Client: The target is a RusA family crossover junction endodeoxyribonuclease from Microbacteriaceae. The site is a set of strands and their neighboring loops.

Target sequence: MTSITFRVDGVPVPQGSKKGFVVGKRAVLVDDNKDVLKPWRRKVAAASDIGHTFTGPVFVAAVFYMPRPLRPKFSLPGVKPDLDKLMRALGDGMTDGGLLADDSRIVSQFIHKRYASDSNPVGVRILVMEAGEES

Starting nanobody: EVQLLESGGGEVQPGGSLRLSCAASGFTISGAIMHWYRQAPGKQREWVSTIFPGGVTDYASSVKGRFTISRDNAKNTLYLQMSSLRAEDTAVYYCAKFDFDLDSLYTEYYWGQGTLVTVKP

In silico complex, binder last:
Amino acid sequence: MTSITFRVDGVPVPQGSKKGFVVGKRAVLVDDNKDVLKPWRRKVAAASDIGHTFTGPVFVAAVFYMPRPLRPKFSLPGVKPDLDKLMRALGDGMTDGGLLADDSRIVSQFIHKRYASDSNPVGVRILVMEAGEES
Amino acid sequence: EVQLLESGGGEVQPGGSLRLSCAASGFTISGAIMHWYRQAPGKQREWVSTIFPGGVTDYASSVKGRFTISRDNAKNTLYLQMSSLRAEDTAVYYCAKFDFDLDSLYTEYYWGQGTLVTVKP
């Protein structure tokens, strides 16, 4: 089974908040945080551009290391941004970078949100593993 | 220490069935990525089946519909139920754990000793 690990440094940015408006006869959805999301997705794409594409089903494990506030509400980052929205940005970024043929290939995932530390700085660390029929 | 101990191999007629077991120790099987691999004489080791955390399973096309991977979390044991066995299924079958650590970005496979399955011609 083919697998790869890598990391992306920087504050992880959520994807999934949209604004709708009309351009001509079409409704258009635009991300609320596009000024920070596009640079983040470009960093994900660059880190995942490794000369290999998973064209079949994959398993993805990831940990998002979030900035620790001075006075955290909880010991774990049980605050915004939502974990599922962070994963959406990651999946699309890995697709943009050519690592995934399509983020619909993700059939199983094991994802976490934690506070960063000196040992594990702000960013995301990822495993992608082939879950295809043939090795 | 991770240890994997396969059992249940033997001789069987074509069309027959066997159930392989893999007793795991040193880790909790329910949180692990677990595989079955096989190696026929003179051939490279090939992937047979995987079970992921959360219970998602996958199979090589050559065994899909005939083999079933499962686990018993209370016994910390992985299984491979094999049915409709064919001569080409003759191989040493290996249980494997894929280990990963996202903090260090290390990956490693741990292997059992193997159990021989012989399908008589």

Consultant: Every structure and binding outcome here is computed, and none is measured. Numbering is sequential along each chain, with no antibody scheme.

Client: The first trial changes the binder's CDR2 phenylalanine 52, which rests on target Phe59 and Ala131, to threonine. By your best estimate, does that strengthen, weaken or preserve binding?

Consultant: It weakens it greatly, by this estimate, and no reliable pose emerges. Threonine is probably too small and polar to replace the ring against target Phe59. The starting design remains the current lead.

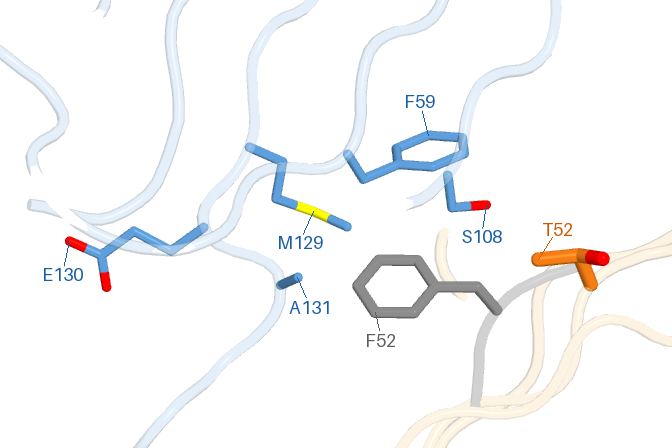
Phenylalanine 52 to threonine near target Phe59 and Ala131, with the old side chain gray, the new orange and target residues blue. Here and below, any dashes link polar atoms that lie close in one sampled model; the text goes by what most predictions agree on, which may be fewer bonds.

Client: The next trial changes tyrosine 59 to threonine, leucine 102 to aspartate and leucine 105 to threonine. The tyrosine grazes target Glu133. In CDR3, Leu102 covers target Ala61 to Val63 and Arg125 to Leu127, while Leu105 covers target Thr5 to Arg7 and Arg125. Does binding weaken or strengthen?

Consultant: Predicted binding weakens sharply, with no dependable pose. Polar replacements probably forfeit the leucines' packing on the strands, though no mutation is tested alone.

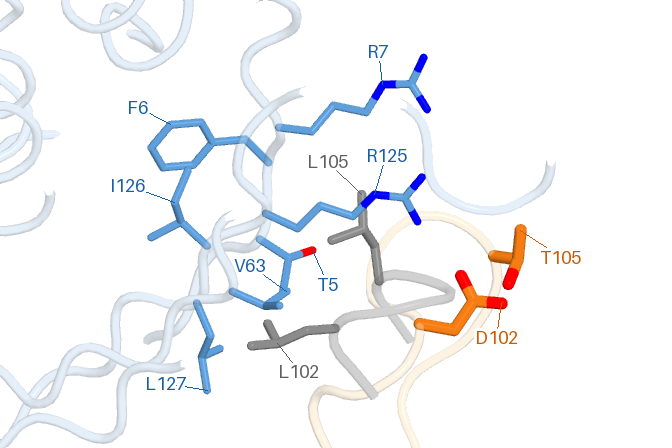
Leucine 102 to aspartate and leucine 105 to threonine, overlaid on the earlier pose near target Phe6, Val63 and Arg125.

Client: CDR3 Tyr109 only brushes target Met1 and Met129. Would tyrosine 109 to arginine bind any differently?

Consultant: Yes, far more weakly in the prediction, with its placement uncertain. Such light contacts don't explain that, although a charge may be unwelcome beside two methionines.

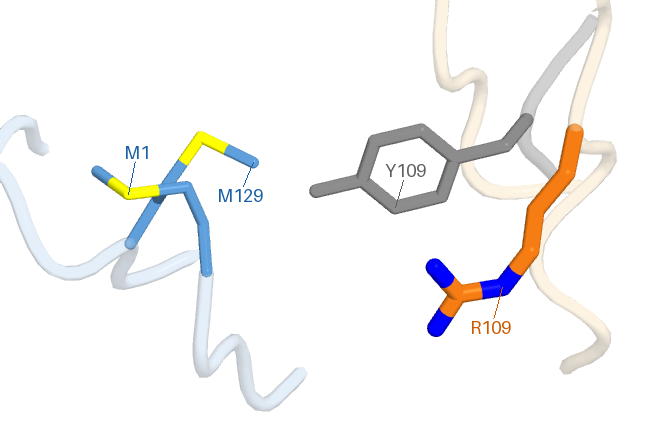
Tyrosine 109 to arginine, overlaid on the earlier pose near target Met1 and Met129.

Client: CDR3 Phe98 lies against target Ser3, Leu127 and Met129. Does changing phenylalanine 98 to isoleucine make binding tighter?

Consultant: No, modelled binding is much looser, with no clear pose. Isoleucine is also hydrophobic, so the ring's size or shape probably matters.

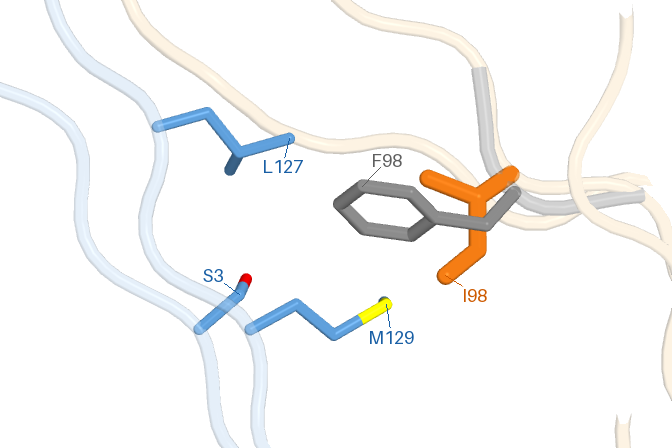
Phenylalanine 98 to isoleucine, overlaid on the earlier pose near target Ser3, Leu127 and Met129.

Client: CDR3 Asp103 hydrogen-bonds to target Tyr65 and, through its backbone, to target Arg125. What happens with aspartate 103 to glycine?

Consultant: Binding is expected to deteriorate badly, and the pose is unresolved. Glycine cannot make the side-chain bond and may loosen the loop.

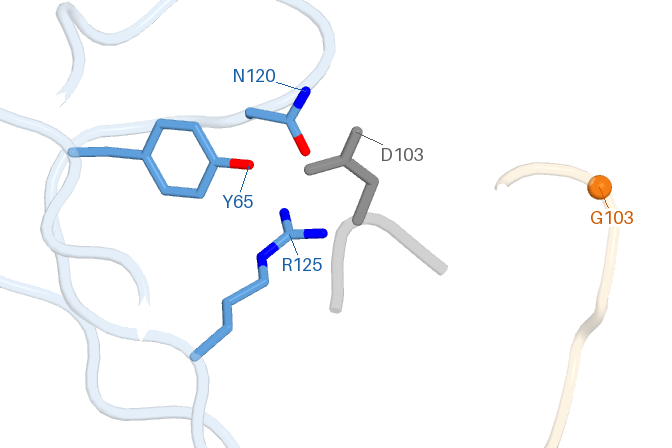
Aspartate 103 to glycine, overlaid on the earlier pose near target Tyr65 and Arg125.

Client: Back at the ring against target Ser3, Leu127 and Met129, does phenylalanine 98 to proline make a better binder?

Consultant: No, a far poorer one is predicted, without a convincing pose. As with isoleucine, losing the ring is the likely cost, and proline may also distort the backbone.

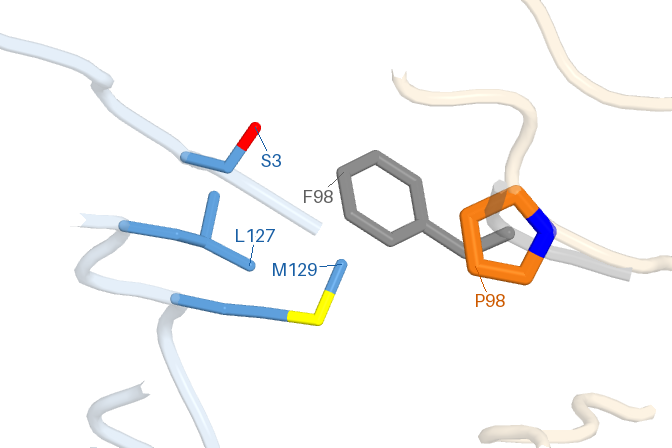
Phenylalanine 98 to proline, overlaid on the earlier pose near target Leu127 and Met129.

Client: CDR3 Phe100 sits on target Ala61 and Leu127. What is your estimate for phenylalanine 100 to methionine?

Consultant: Binding weakens greatly, by this estimate, and the binder has no settled placement. A flexible chain probably covers this nonpolar patch less well than a ring.

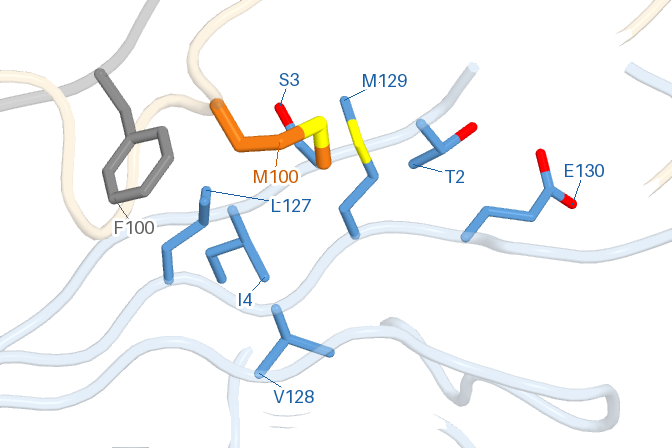
Phenylalanine 100 to methionine, overlaid on the earlier pose near target Leu127 and Met129.

Client: Take phenylalanine 52 to methionine, leucine 102 to isoleucine and aspartate 103 to tryptophan. The originals' target partners include Phe59, Val63 and Tyr65, respectively. Does binding weaken or strengthen?

Consultant: Computed binding weakens severely, leaving no trustworthy pose. The lost ring, altered branching or bulk in place of aspartate could each be responsible.

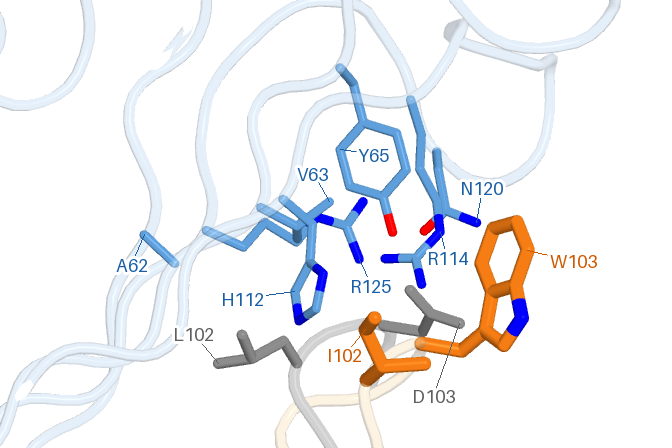
Leucine 102 to isoleucine and aspartate 103 to tryptophan, overlaid on the earlier pose near target Val63, Tyr65 and Arg114.

Client: Now take isoleucine 33 to valine, histidine 35 to valine and phenylalanine 100 to tyrosine. In CDR1, Ile33 meets target Phe59 and Met129, and His35 skims target Met1 and Met129. Phe100 covers target Ala61 and Leu127. Would binding differ?

Consultant: Yes, it is predicted to be stronger, and this becomes the current lead. Val33 keeps the same partners, Val35 has no steady contact, and Tyr100 adds target Phe59. Binder Pro53 also gains packing against target Phe59 and Phe110. A closer fit around those rings may explain the gain, but no single mutation can take credit.

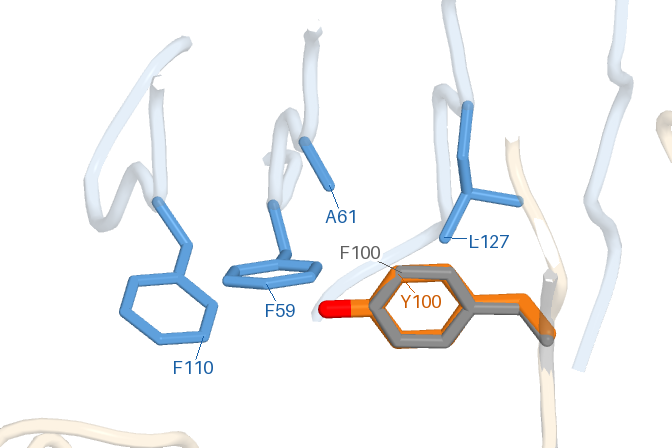
Phenylalanine 100 to tyrosine near target Phe59, Ala61, Phe110 and Leu127.

Client: Binder Val35 has no consistent target partner. Does returning valine 35 to histidine give tighter binding than the current lead?

Consultant: No, modelled binding is about as tight, so valine stays. Histidine again just skims target Met1 and Met129, suggesting that this position contributes little to the preceding gain.

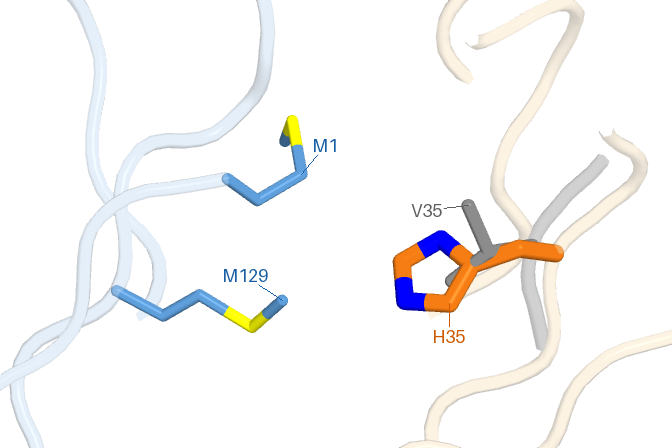
Valine 35 to histidine near target Met1 and Met129.

Client: CDR2 Asp58 touches target Ala131 and hydrogen-bonds to the backbone of target Gly132. What happens with aspartate 58 to serine?

Consultant: Predicted binding improves greatly, making this the current lead. Ser58 bonds to the backbone of target Ala131, and binder Asp103 gains a salt bridge with target Arg114. A small, neutral hydrogen-bond donor may suit this loop better than a negative charge near target Glu133.

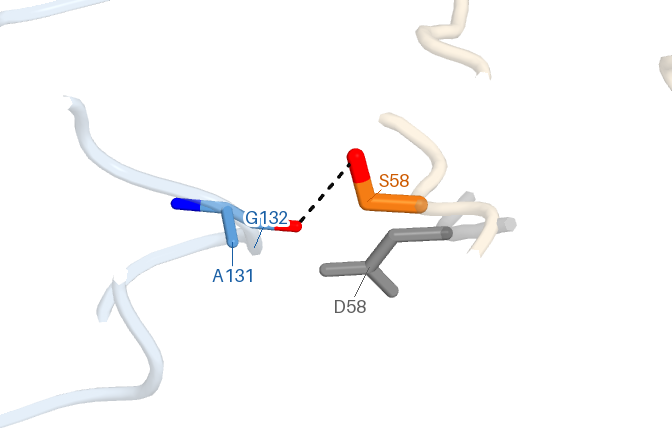
Aspartate 58 to serine near target Ala131 and Gly132.

Client: Next come proline 53 to tyrosine, serine 58 to tryptophan and phenylalanine 98 to leucine. On the target, the proline meets Phe59 and Ser108, the serine Ala131, and the phenylalanine Leu127 and Met129. Is this a better binder?

Consultant: No, it is predicted to be far poorer, with no reliable pose. Two bulky residues may crowd CDR2 while position 98 again loses its ring, but these effects can't be separated.

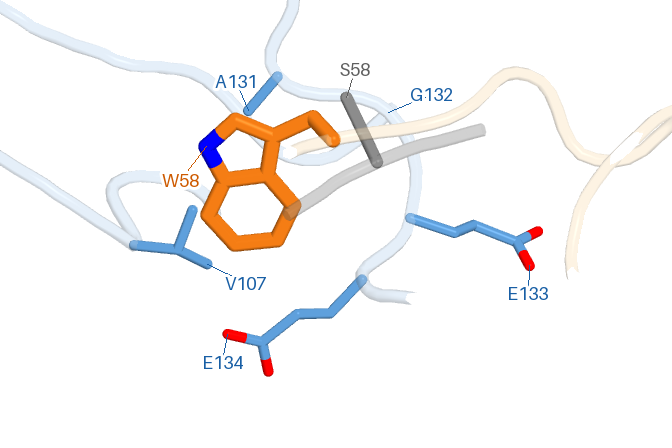
Serine 58 to tryptophan near target Ala131, Gly132 and Glu133.

Client: Binder Tyr109 still only brushes target Met1 and Met129. Would you estimate that tyrosine 109 to tryptophan strengthens, weakens or preserves binding?

Consultant: It strengthens it, by this estimate, and joins the current lead. Trp109 settles against target Met129. Binder Trp47 gains contact with target Glu133, while binder Leu102 loses target Leu127. The larger ring probably offers the methionine a nonpolar face that tyrosine scarcely supplies and arginine lacks.

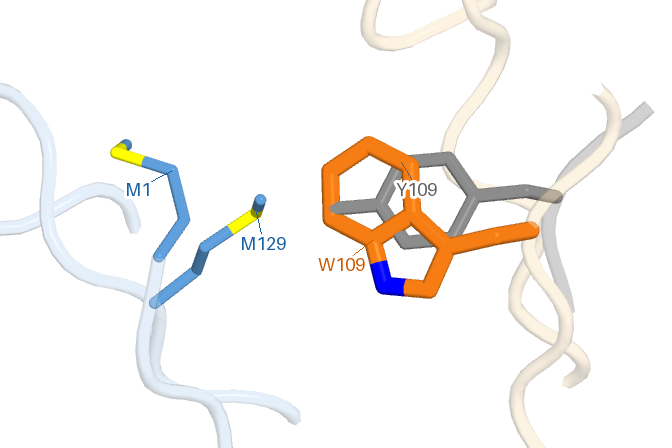
Tyrosine 109 to tryptophan near target Met1 and Met129.

Client: Consider valine 35 to histidine, tyrosine 100 to phenylalanine and leucine 105 to glycine. The valine has no steady partner, and the tyrosine covers target Phe59, Ala61 and Leu127. The leucine lies on target Thr5 to Arg7 and Arg125, with a backbone hydrogen bond to Thr5. Does binding weaken or strengthen?

Consultant: Computed binding weakens greatly. Gly105 loses that bond and merely grazes target Arg125, and binder Val33, Tyr37 and Trp47 each lose a contact, despite new contacts near the target's C-terminus. His35 stays disengaged and Phe100 keeps the same partners, so glycine is the likeliest cause, though it isn't isolated.

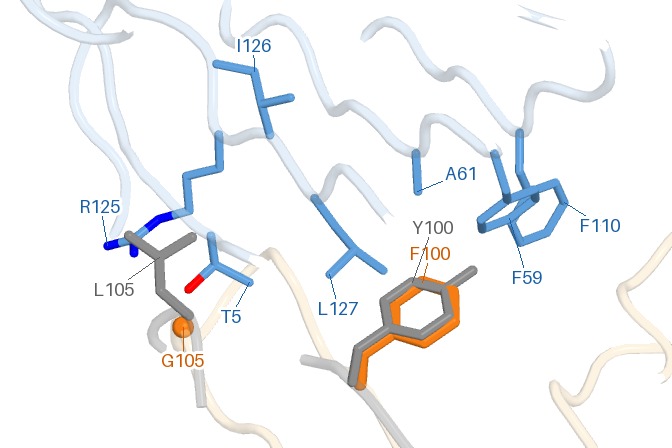
Tyrosine 100 to phenylalanine and leucine 105 to glycine near target Thr5, Phe59 and Arg125.

Client: What about serine 58 to phenylalanine, leucine 102 to aspartate and leucine 105 to isoleucine? The serine bonds to target Ala131, and the leucines cover the strands around target Val63 and Phe6. Would binding differ from the current lead?

Consultant: Yes, it is expected to be far weaker, with no clear pose. Burying a charge at position 102 could explain both trials containing that aspartate, but the accompanying mutations may also hurt.

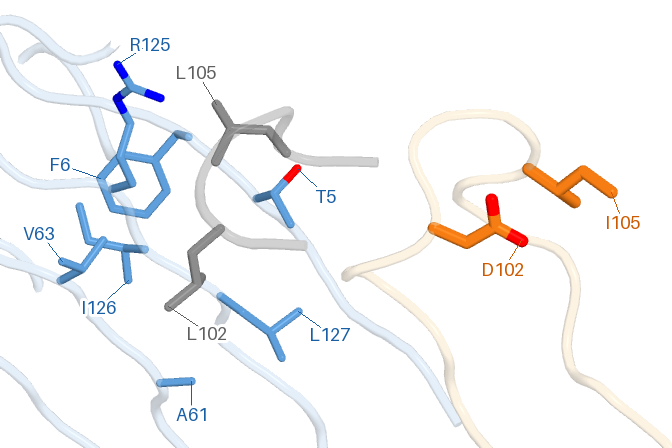
Leucine 102 to aspartate and leucine 105 to isoleucine, overlaid on the earlier pose near target Phe6, Val63 and Arg125.

Client: Which design ranks best overall?

Consultant: The one carrying Val33, Val35, Ser58, Tyr100 and Trp109. Its predicted binding is far better than the starting design's, with moderate confidence in the interface.

Its sequence: EVQLLESGGGEVQPGGSLRLSCAASGFTISGAVMVWYRQAPGKQREWVSTIFPGGVTSYASSVKGRFTISRDNAKNTLYLQMSSLRAEDTAVYYCAKFDYDLDSLYTEWYWGQGTLVTVKP

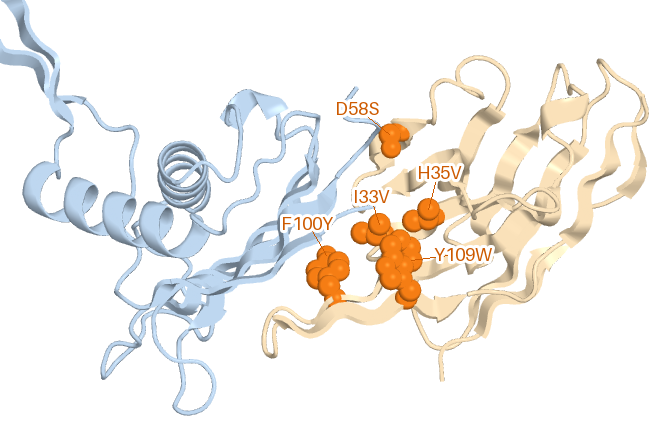
The final complex, with the target pale blue, the binder pale orange and side chains that differ from the start as orange spheres.

Client: What does this target want from a binder?

Consultant: The predictions favor aromatic side chains at binder positions 52, 98, 100 and 109, covering target Phe59, Ala61, Leu127 and Met129. They also favor keeping binder Leu102 and Leu105 on the strands, though that evidence comes from combined mutations. For polar contacts, they favor binder Asp103 facing target Tyr65 and Arg114, and a small, neutral Ser58 against the target's loop backbone.

Binder position 35 accepts either valine or histidine. The predictions argue against removing the rings, putting arginine at 109 or glycine at 103 and, less certainly, placing a charge at 102 or bulk at 58.